The target is a SnoaL-like domain-containing protein.

Target sequence: MPAAASTNTRSVVEDLLRRIGTGDPEHIAALYADQGDWRLDWPEAEHGRPATPWIRHRSTRADAAAHYRELAEHHLPQQADTEVERILVDGNDAVVLGEIRQTARSTGRAYRARFALHLTVENGLVTRHHVYEDSLAVAQAFETDRA

Starting binder sequence: SREARRRRLMAMLRRLQKRLKAVQQALKEKKQEVAEKGKESEADRFKIAKLEIIVAQLQRRILRKKQELAAL

A model of the two together, with the target as the first chain:
Amino acid sequence: MPAAASTNTRSVVEDLLRRIGTGDPEHIAALYADQGDWRLDWPEAEHGRPATPWIRHRSTRADAAAHYRELAEHHLPQQADTEVERILVDGNDAVVLGEIRQTARSTGRAYRARFALHLTVENGLVTRHHVYEDSLAVAQAFETDRA
Amino acid sequence: SREARRRRLMAMLRRLQKRLKAVQQALKEKKQEVAEKGKESEADRFKIAKLEIIVAQLQRRILRKKQELAAL
């Protein structure tokens, strides 16, 4: 792969992570293509739909903004923290490894969820955003007592 | 009570501001180190990016805490 492609990918990923840290959904979404593949999987057939509406497959830039808005709406912002452990880049693809530390607004439960975020960058914009994350930690944090 | 909640929020805000100052200083020092070397390694780039992400996160948390205080 040409070194310029990997450098461009890394720059977009670093910018995306900075924007996520600032928490402006529209500003974050501006780095996403108008159409793409935003996937956060949940085994709905086995476990039903959780109280985490942002965990689903979507595709538009407007959907990317909604994702970050929904994340903010369902957590206590004073305790949000994200550790970025590594950024791996191969051509147009990147994988961000880290851990999200948040508190669920509905239950008051703090949780830690390790994640891998697969990003693809084309023409300076994100076209793939696939999250692999500790779904058990997220599910337990949002589970109501005696549900 | 509102008074107890206000004191807790103020203490949290002071802690966040102290952390922000420390991280901003670490970022400044790392950028100066890289400038003095005349080149930026991949490890240097990652460390700077990580510190910048932490700064953004702390600034957002501080803003949210100030909003909570204003709403009391």
């Amino acid at each position: 792969m040409p070194a310029a492609a990997s450098t461009n990918t890394r720059s977009v990923v670093e910018d995306l992570l900075r924007r996520i840290g600032t928490g402006d959904p529209e500003h974050i979404a501006a780095l996403y293509a108008d159409q793409g593949d935003w996937r956060l999987d949940w085994p709905e057939a086995e476990h039903g739909r959780p109280a985490t509406p942002w965990i689903r497959h979507r595709s538009t830039r407007a959907d990317a903004a909604a994702h970050y808005r929904e994340l903010a709406e369902h957590h206590l912002p004073q305790q949000a923290d994200t550790e970025v452990e590594r950024i791996l880049v191969d051509g147009n693809d990147a994988v961000v490894l880290g851990e999200i530390r948040q508190t669920a607004r509905s239950t008051g439960r703090a949780y830690r969820a390790r994640f891998a975020l697969h990003l693809t960058v084309e023409n300076g914009l994100v076209t793939r955003h696939h999250v692999y994350e500790d779904s058990l930690a997220v599910a337990q944090a949002f589970e109501t007592d005696r549900a | 009570s509102r008074e107890a909640r206000r004191r807790r929020l103020m203490a949290m805000l002071r802690r966040l501001q102290k952390r922000l100052k420390a991280v901003q200083q670490a970022l400044k020092e790392k950028k100066q180190e890289v400038a003095e070397k005349g080149k930026e390694s991949e490890a240097d780039r990652f460390k700077i990016a990580k510190l910048e992400i932490i700064v953004a996160q702390l600034q957002r948390r501080i803003l949210r805490k100030k909003q909570e205080l204003a709403a009391l």

All structures and binding outcomes here are computed predictions, and none has been tested by experiment.

Step 1. Weaker or stronger: the starting binder with E52D?

Prediction: Neither. E52, on the binder's second helix, lies against target R18 and forms a salt bridge with it. The shorter aspartate keeps the charge but makes no lasting contact, which suggests the bridge is dispensable. The starting binder remains the template, the best design so far, on which the next substitution is made.

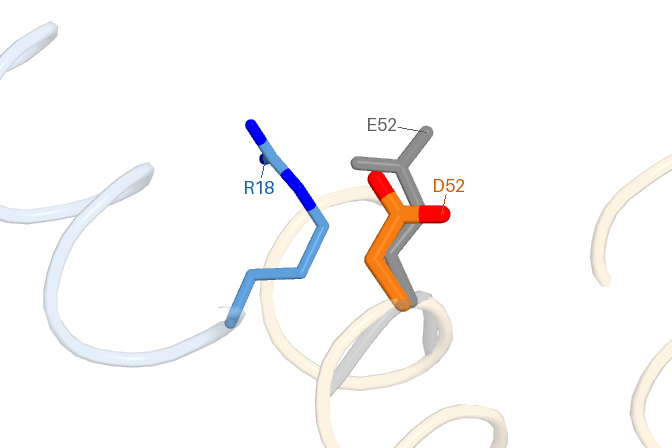
E52D beside target R18, with the old side chain in gray, the new one in orange and the target in blue. In every panel, a dashed line is a polar contact in that particular model; the discussion ignores those that don't recur across predictions.

Step 2. Is the effect of I54K on affinity positive, negative, or null?

Prediction: Positive. I54, also on helix 2, has no stable partner on the target. Lysine forms salt bridges with target D81 and E83 and a hydrogen bond to the T82 backbone, so its positive charge appears to suit this acidic patch. I54K joins the template.

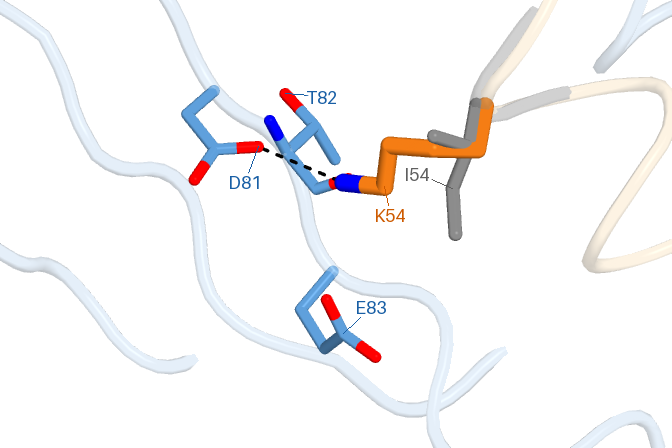
I54K with target D81, T82 and E83.

Step 3. Does F46E raise, lower, or preserve binding to the target?

Prediction: Raises it. On helix 2, F46 rests along the target strand from V84 to I87. Glutamate trades that broad contact for packing and a salt bridge with target R86. Binder K50 loses its bridge to target E83 but gains contact with V84 and the E85 backbone, while binder R61 pairs with target D81. The new interactions seem to outweigh the lost ring, and F46E is kept.

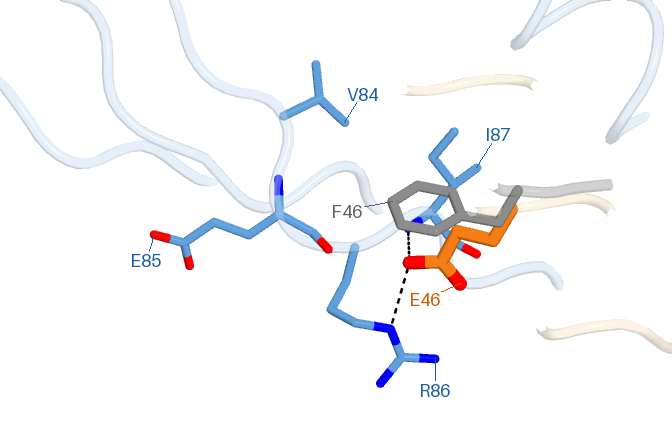
F46E along target V84, E85, R86 and I87.

Step 4. Which tag fits the A49N variant: better, worse, or tie?

Prediction: Worse, by a wide margin. The methyl group of A49, on helix 2, sits against target E14. With asparagine, the binder cannot be placed reliably on the target. Crowding is a plausible cause, though there are no dependable contacts to confirm it. The template keeps alanine.

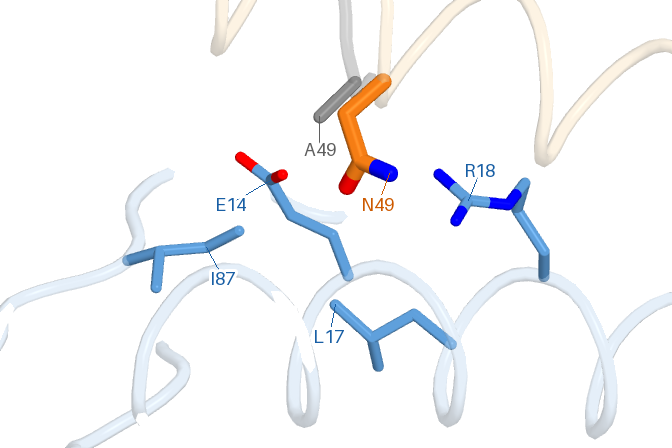
A49N among target E14, L17, R18 and I87.

Step 5. How does A49P look for binding?

Prediction: Poor; binding deteriorates sharply. Where alanine meets target E14, proline yields no trustworthy bound arrangement. It is bulkier and lacks the backbone NH needed for helical hydrogen bonding, so it may both crowd the site and distort helix 2. A49 stays.

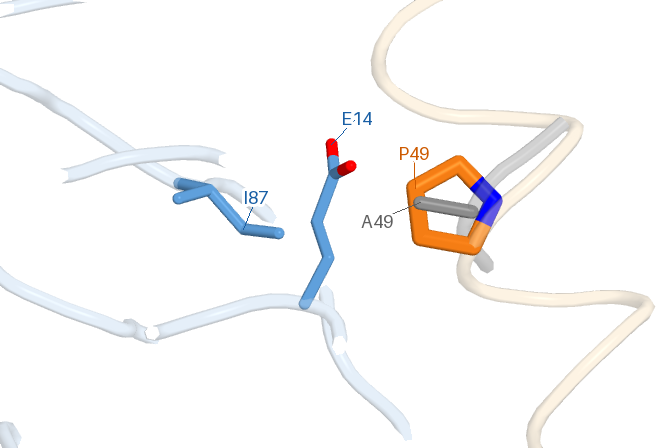
A49P near target E14 and I87.

Step 6. Weaker or stronger: the binder with R60T?

Prediction: Neither. R60, farther along helix 2, leans on target T22 and G23. Threonine still touches T22 and adds hydrogen bonds to the backbone of target G21 and T22. Binder R61 and E68 lose their hydrogen bonds to target Q78, however, so gains and losses may cancel. The template retains R60.

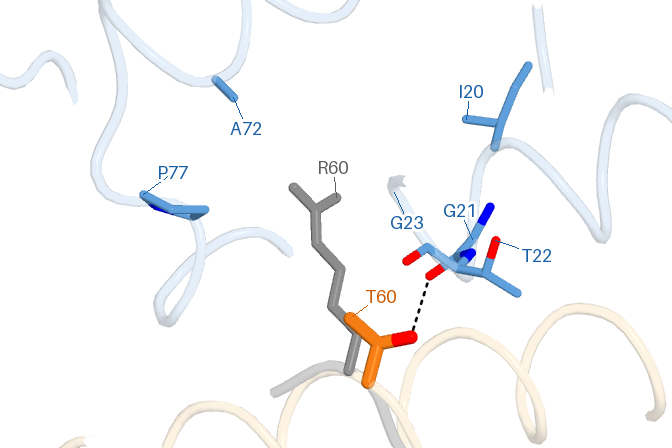
R60T with target G21, T22, G23 and their neighbors.

Step 7. Is the effect of R45M on affinity positive, negative, or null?

Prediction: Negative. R45, on helix 2, lies against target R10 and E14, forming a salt bridge with E14 and a hydrogen bond with S11. Methionine keeps only the R10 contact. It removes a positive charge from beside that arginine, but the relief apparently does not repay the lost polar bonds. R45 stays.

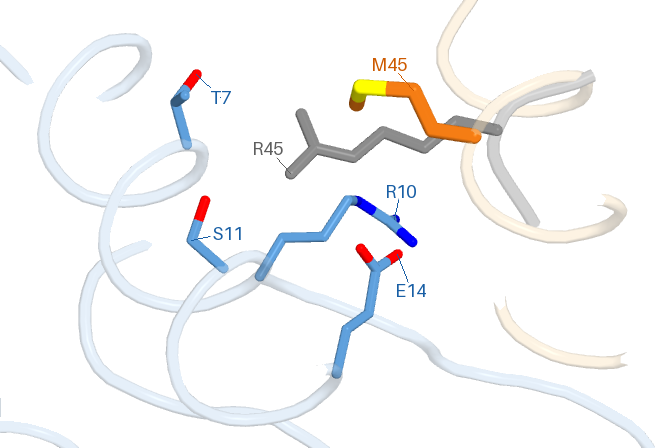
R45M facing target T7, R10, S11 and E14.

Step 8. Does R64I raise, lower, or preserve binding?

Prediction: Raises it. Late in helix 2, R64 touches target Q78, whereas isoleucine sits against both P77 and Q78 of that loop. A compact nonpolar side chain plausibly suits the proline ring. Binder R61 also gains packing and a backbone hydrogen bond at target A80, and binder K50 settles against target E85. R64I is carried forward.

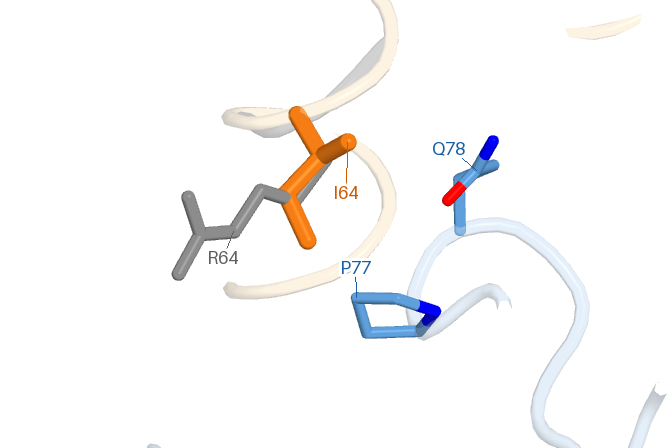
R64I beside target P77 and Q78.

Step 9. Better, worse, or tie: which describes the E68D variant?

Prediction: Tie. Near the end of helix 2, E68 touches target Q78 and hydrogen-bonds to it. Aspartate, one carbon shorter, loses both interactions, which suggests they contribute little. The template is unchanged.

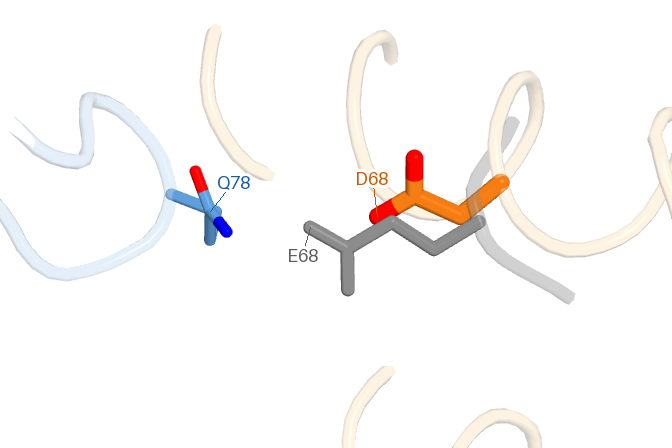
E68D near target Q78.

Step 10. How does A49L look for binding?

Prediction: Poor; binding falls steeply. Leucine keeps alanine's contact with target E14 and also reaches R18. Yet binder E46 no longer lies against target R86, and binder K50 loses its hold on target V84 and the E85 backbone. The added bulk may wedge the helix away from that strand, so the substitution is dropped.

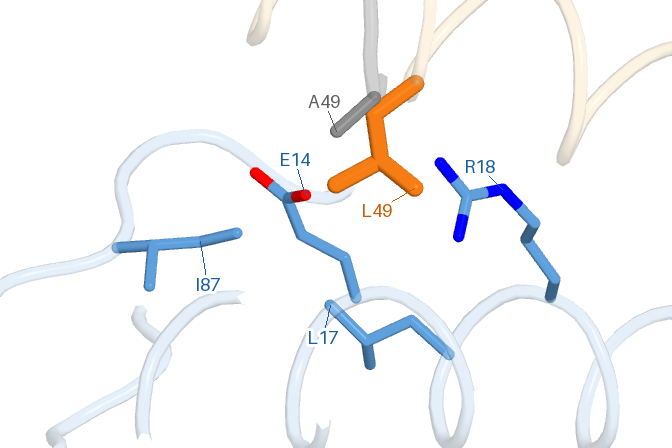
A49L among target E14, L17, R18 and I87.

Step 11. Weaker or stronger: the binder with A49K?

Prediction: Much weaker. Lysine could in principle pair with target E14, which alanine touches, but no reliable complex emerges. Polar, cyclic, hydrophobic and charged replacements all fare badly here, pointing to a shortage of room. A49 remains.

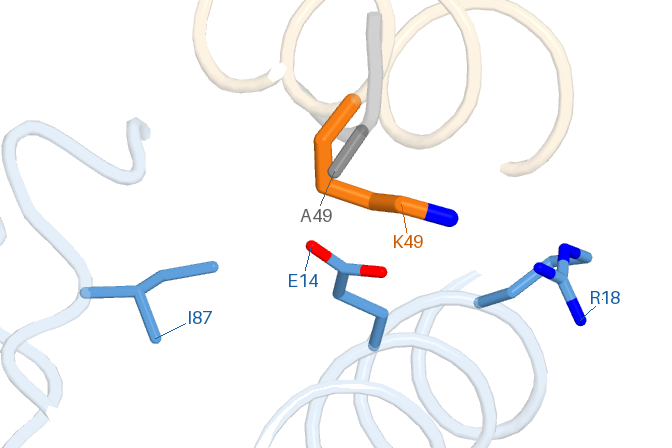
A49K with target E14, R18 and I87.

Step 12. Is the effect of I64E on affinity positive, negative, or null?

Prediction: Negative. Glutamate touches target P77 and Q78 just as isoleucine does, so the contacts alone do not explain the drop. Since both arginine and glutamate trail isoleucine, this spot may prefer nonpolar surface to a charge of either sign. The template keeps I64.

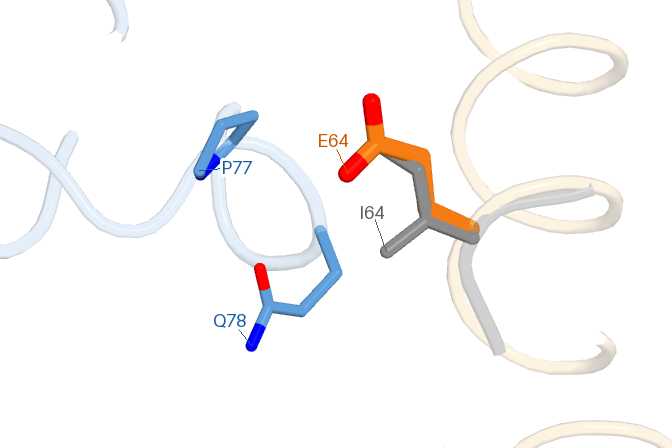
I64E beside target P77 and Q78.

Step 13. With I64 now in the template, does R60T raise, lower, or preserve binding?

Prediction: Lowers it. Threonine again gives up target G23, keeps T22 and bonds to the backbone of G21 and T22. This time binder A56 loses contact with target G21, which may contribute. The template differs from that of step 6 only by R64I, one helical turn away, so the substitution's effect seems to depend on its neighbors. R60 stays.

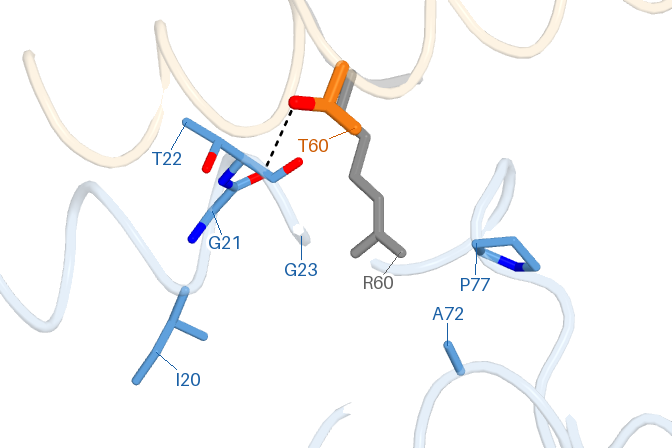
R60T in the I64 template, near target G21, T22, G23 and P77.

Step 14. Which tag fits the K54Y variant: better, worse, or tie?

Prediction: Worse. Tyrosine only grazes target D81, giving up lysine's salt bridges to D81 and E83 and its bond to the T82 backbone. Binder R61 also lets go of target A80 and D81. With isoleucine and tyrosine both behind lysine, positive charge probably matters more here than bulk. K54 is retained.

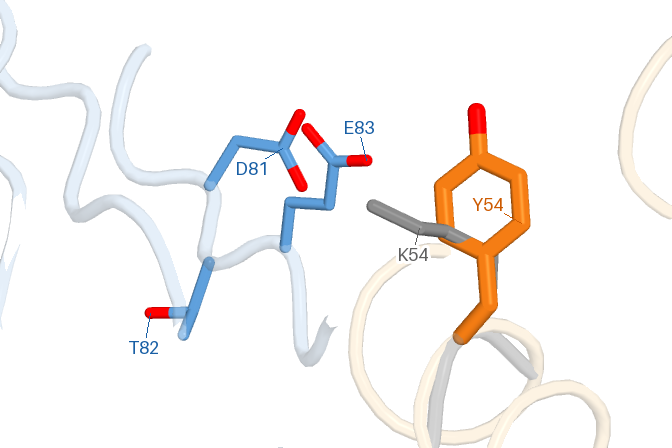
K54Y with target D81, T82 and E83.

Step 15. How does E68L look for binding?

Prediction: Unremarkable, with binding about the same. Leucine cannot make glutamate's hydrogen bond to target Q78 and only brushes that residue, again suggesting the bond matters little. The template keeps E68.

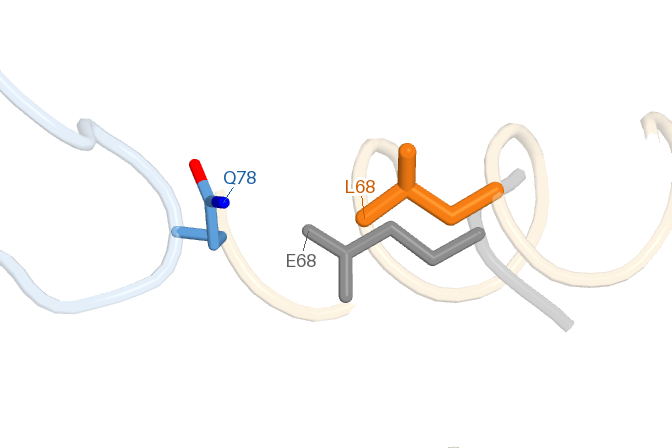
E68L near target Q78.

Step 16. Weaker or stronger: the binder with E68K?

Prediction: Neither. Lysine rests against target Q78 without glutamate's hydrogen bond, and elsewhere binder E42 gains packing and a salt bridge with target R10. Even a reversed charge appears to be tolerated at this edge of the interface. The substitution is not adopted.

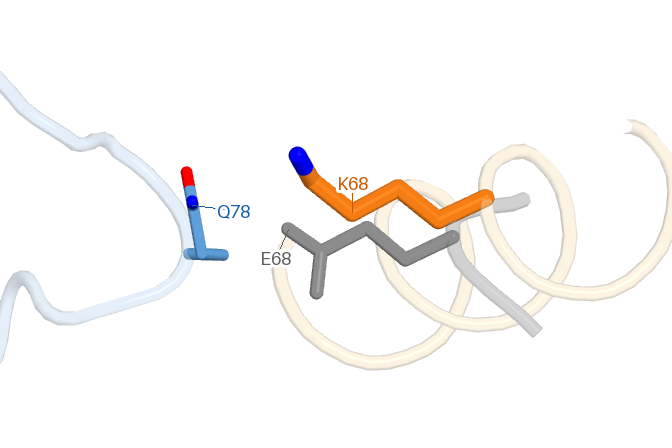
E68K beside target Q78.

The best design overall carries I54K, F46E and R64I. It is predicted to bind far better than the starting binder, through a confidently modeled interface.

Final binder sequence: SREARRRRLMAMLRRLQKRLKAVQQALKEKKQEVAEKGKESEADREKIAKLEIKVAQLQRRILIKKQELAAL

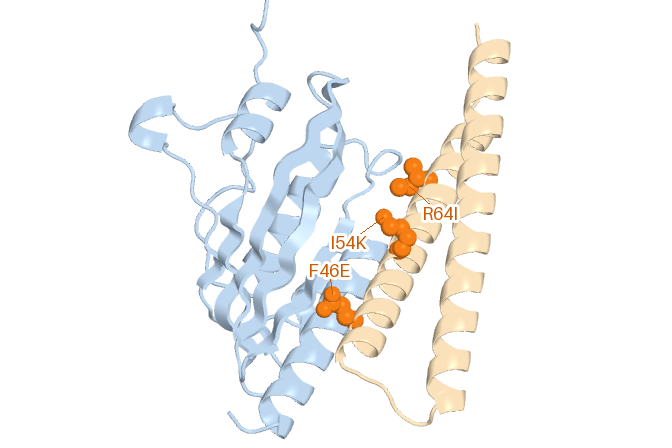
The final complex, with the target in pale blue, the binder in pale orange and the F46E, I54K and R64I side chains as orange spheres.

Against this target, the predictions favor an interface carried mainly by helix 2, with charges matched to each patch. Binder position 45 does better with arginine, for target E14 and S11; position 46 with glutamate, for target R86; and position 54 with lysine, for target D81 and E83. Position 49 favors a small alanine against target E14, and position 64 a nonpolar isoleucine against target P77 and Q78. Alongside I64, arginine is preferred to threonine at binder position 60. Position 52 tolerates aspartate, and position 68 accepts acidic, basic or nonpolar side chains.

The predictions argue against uncharged replacements at binder positions 45 and 54, against a charge at 64 and, above all, against proline or other side chains larger than alanine at 49.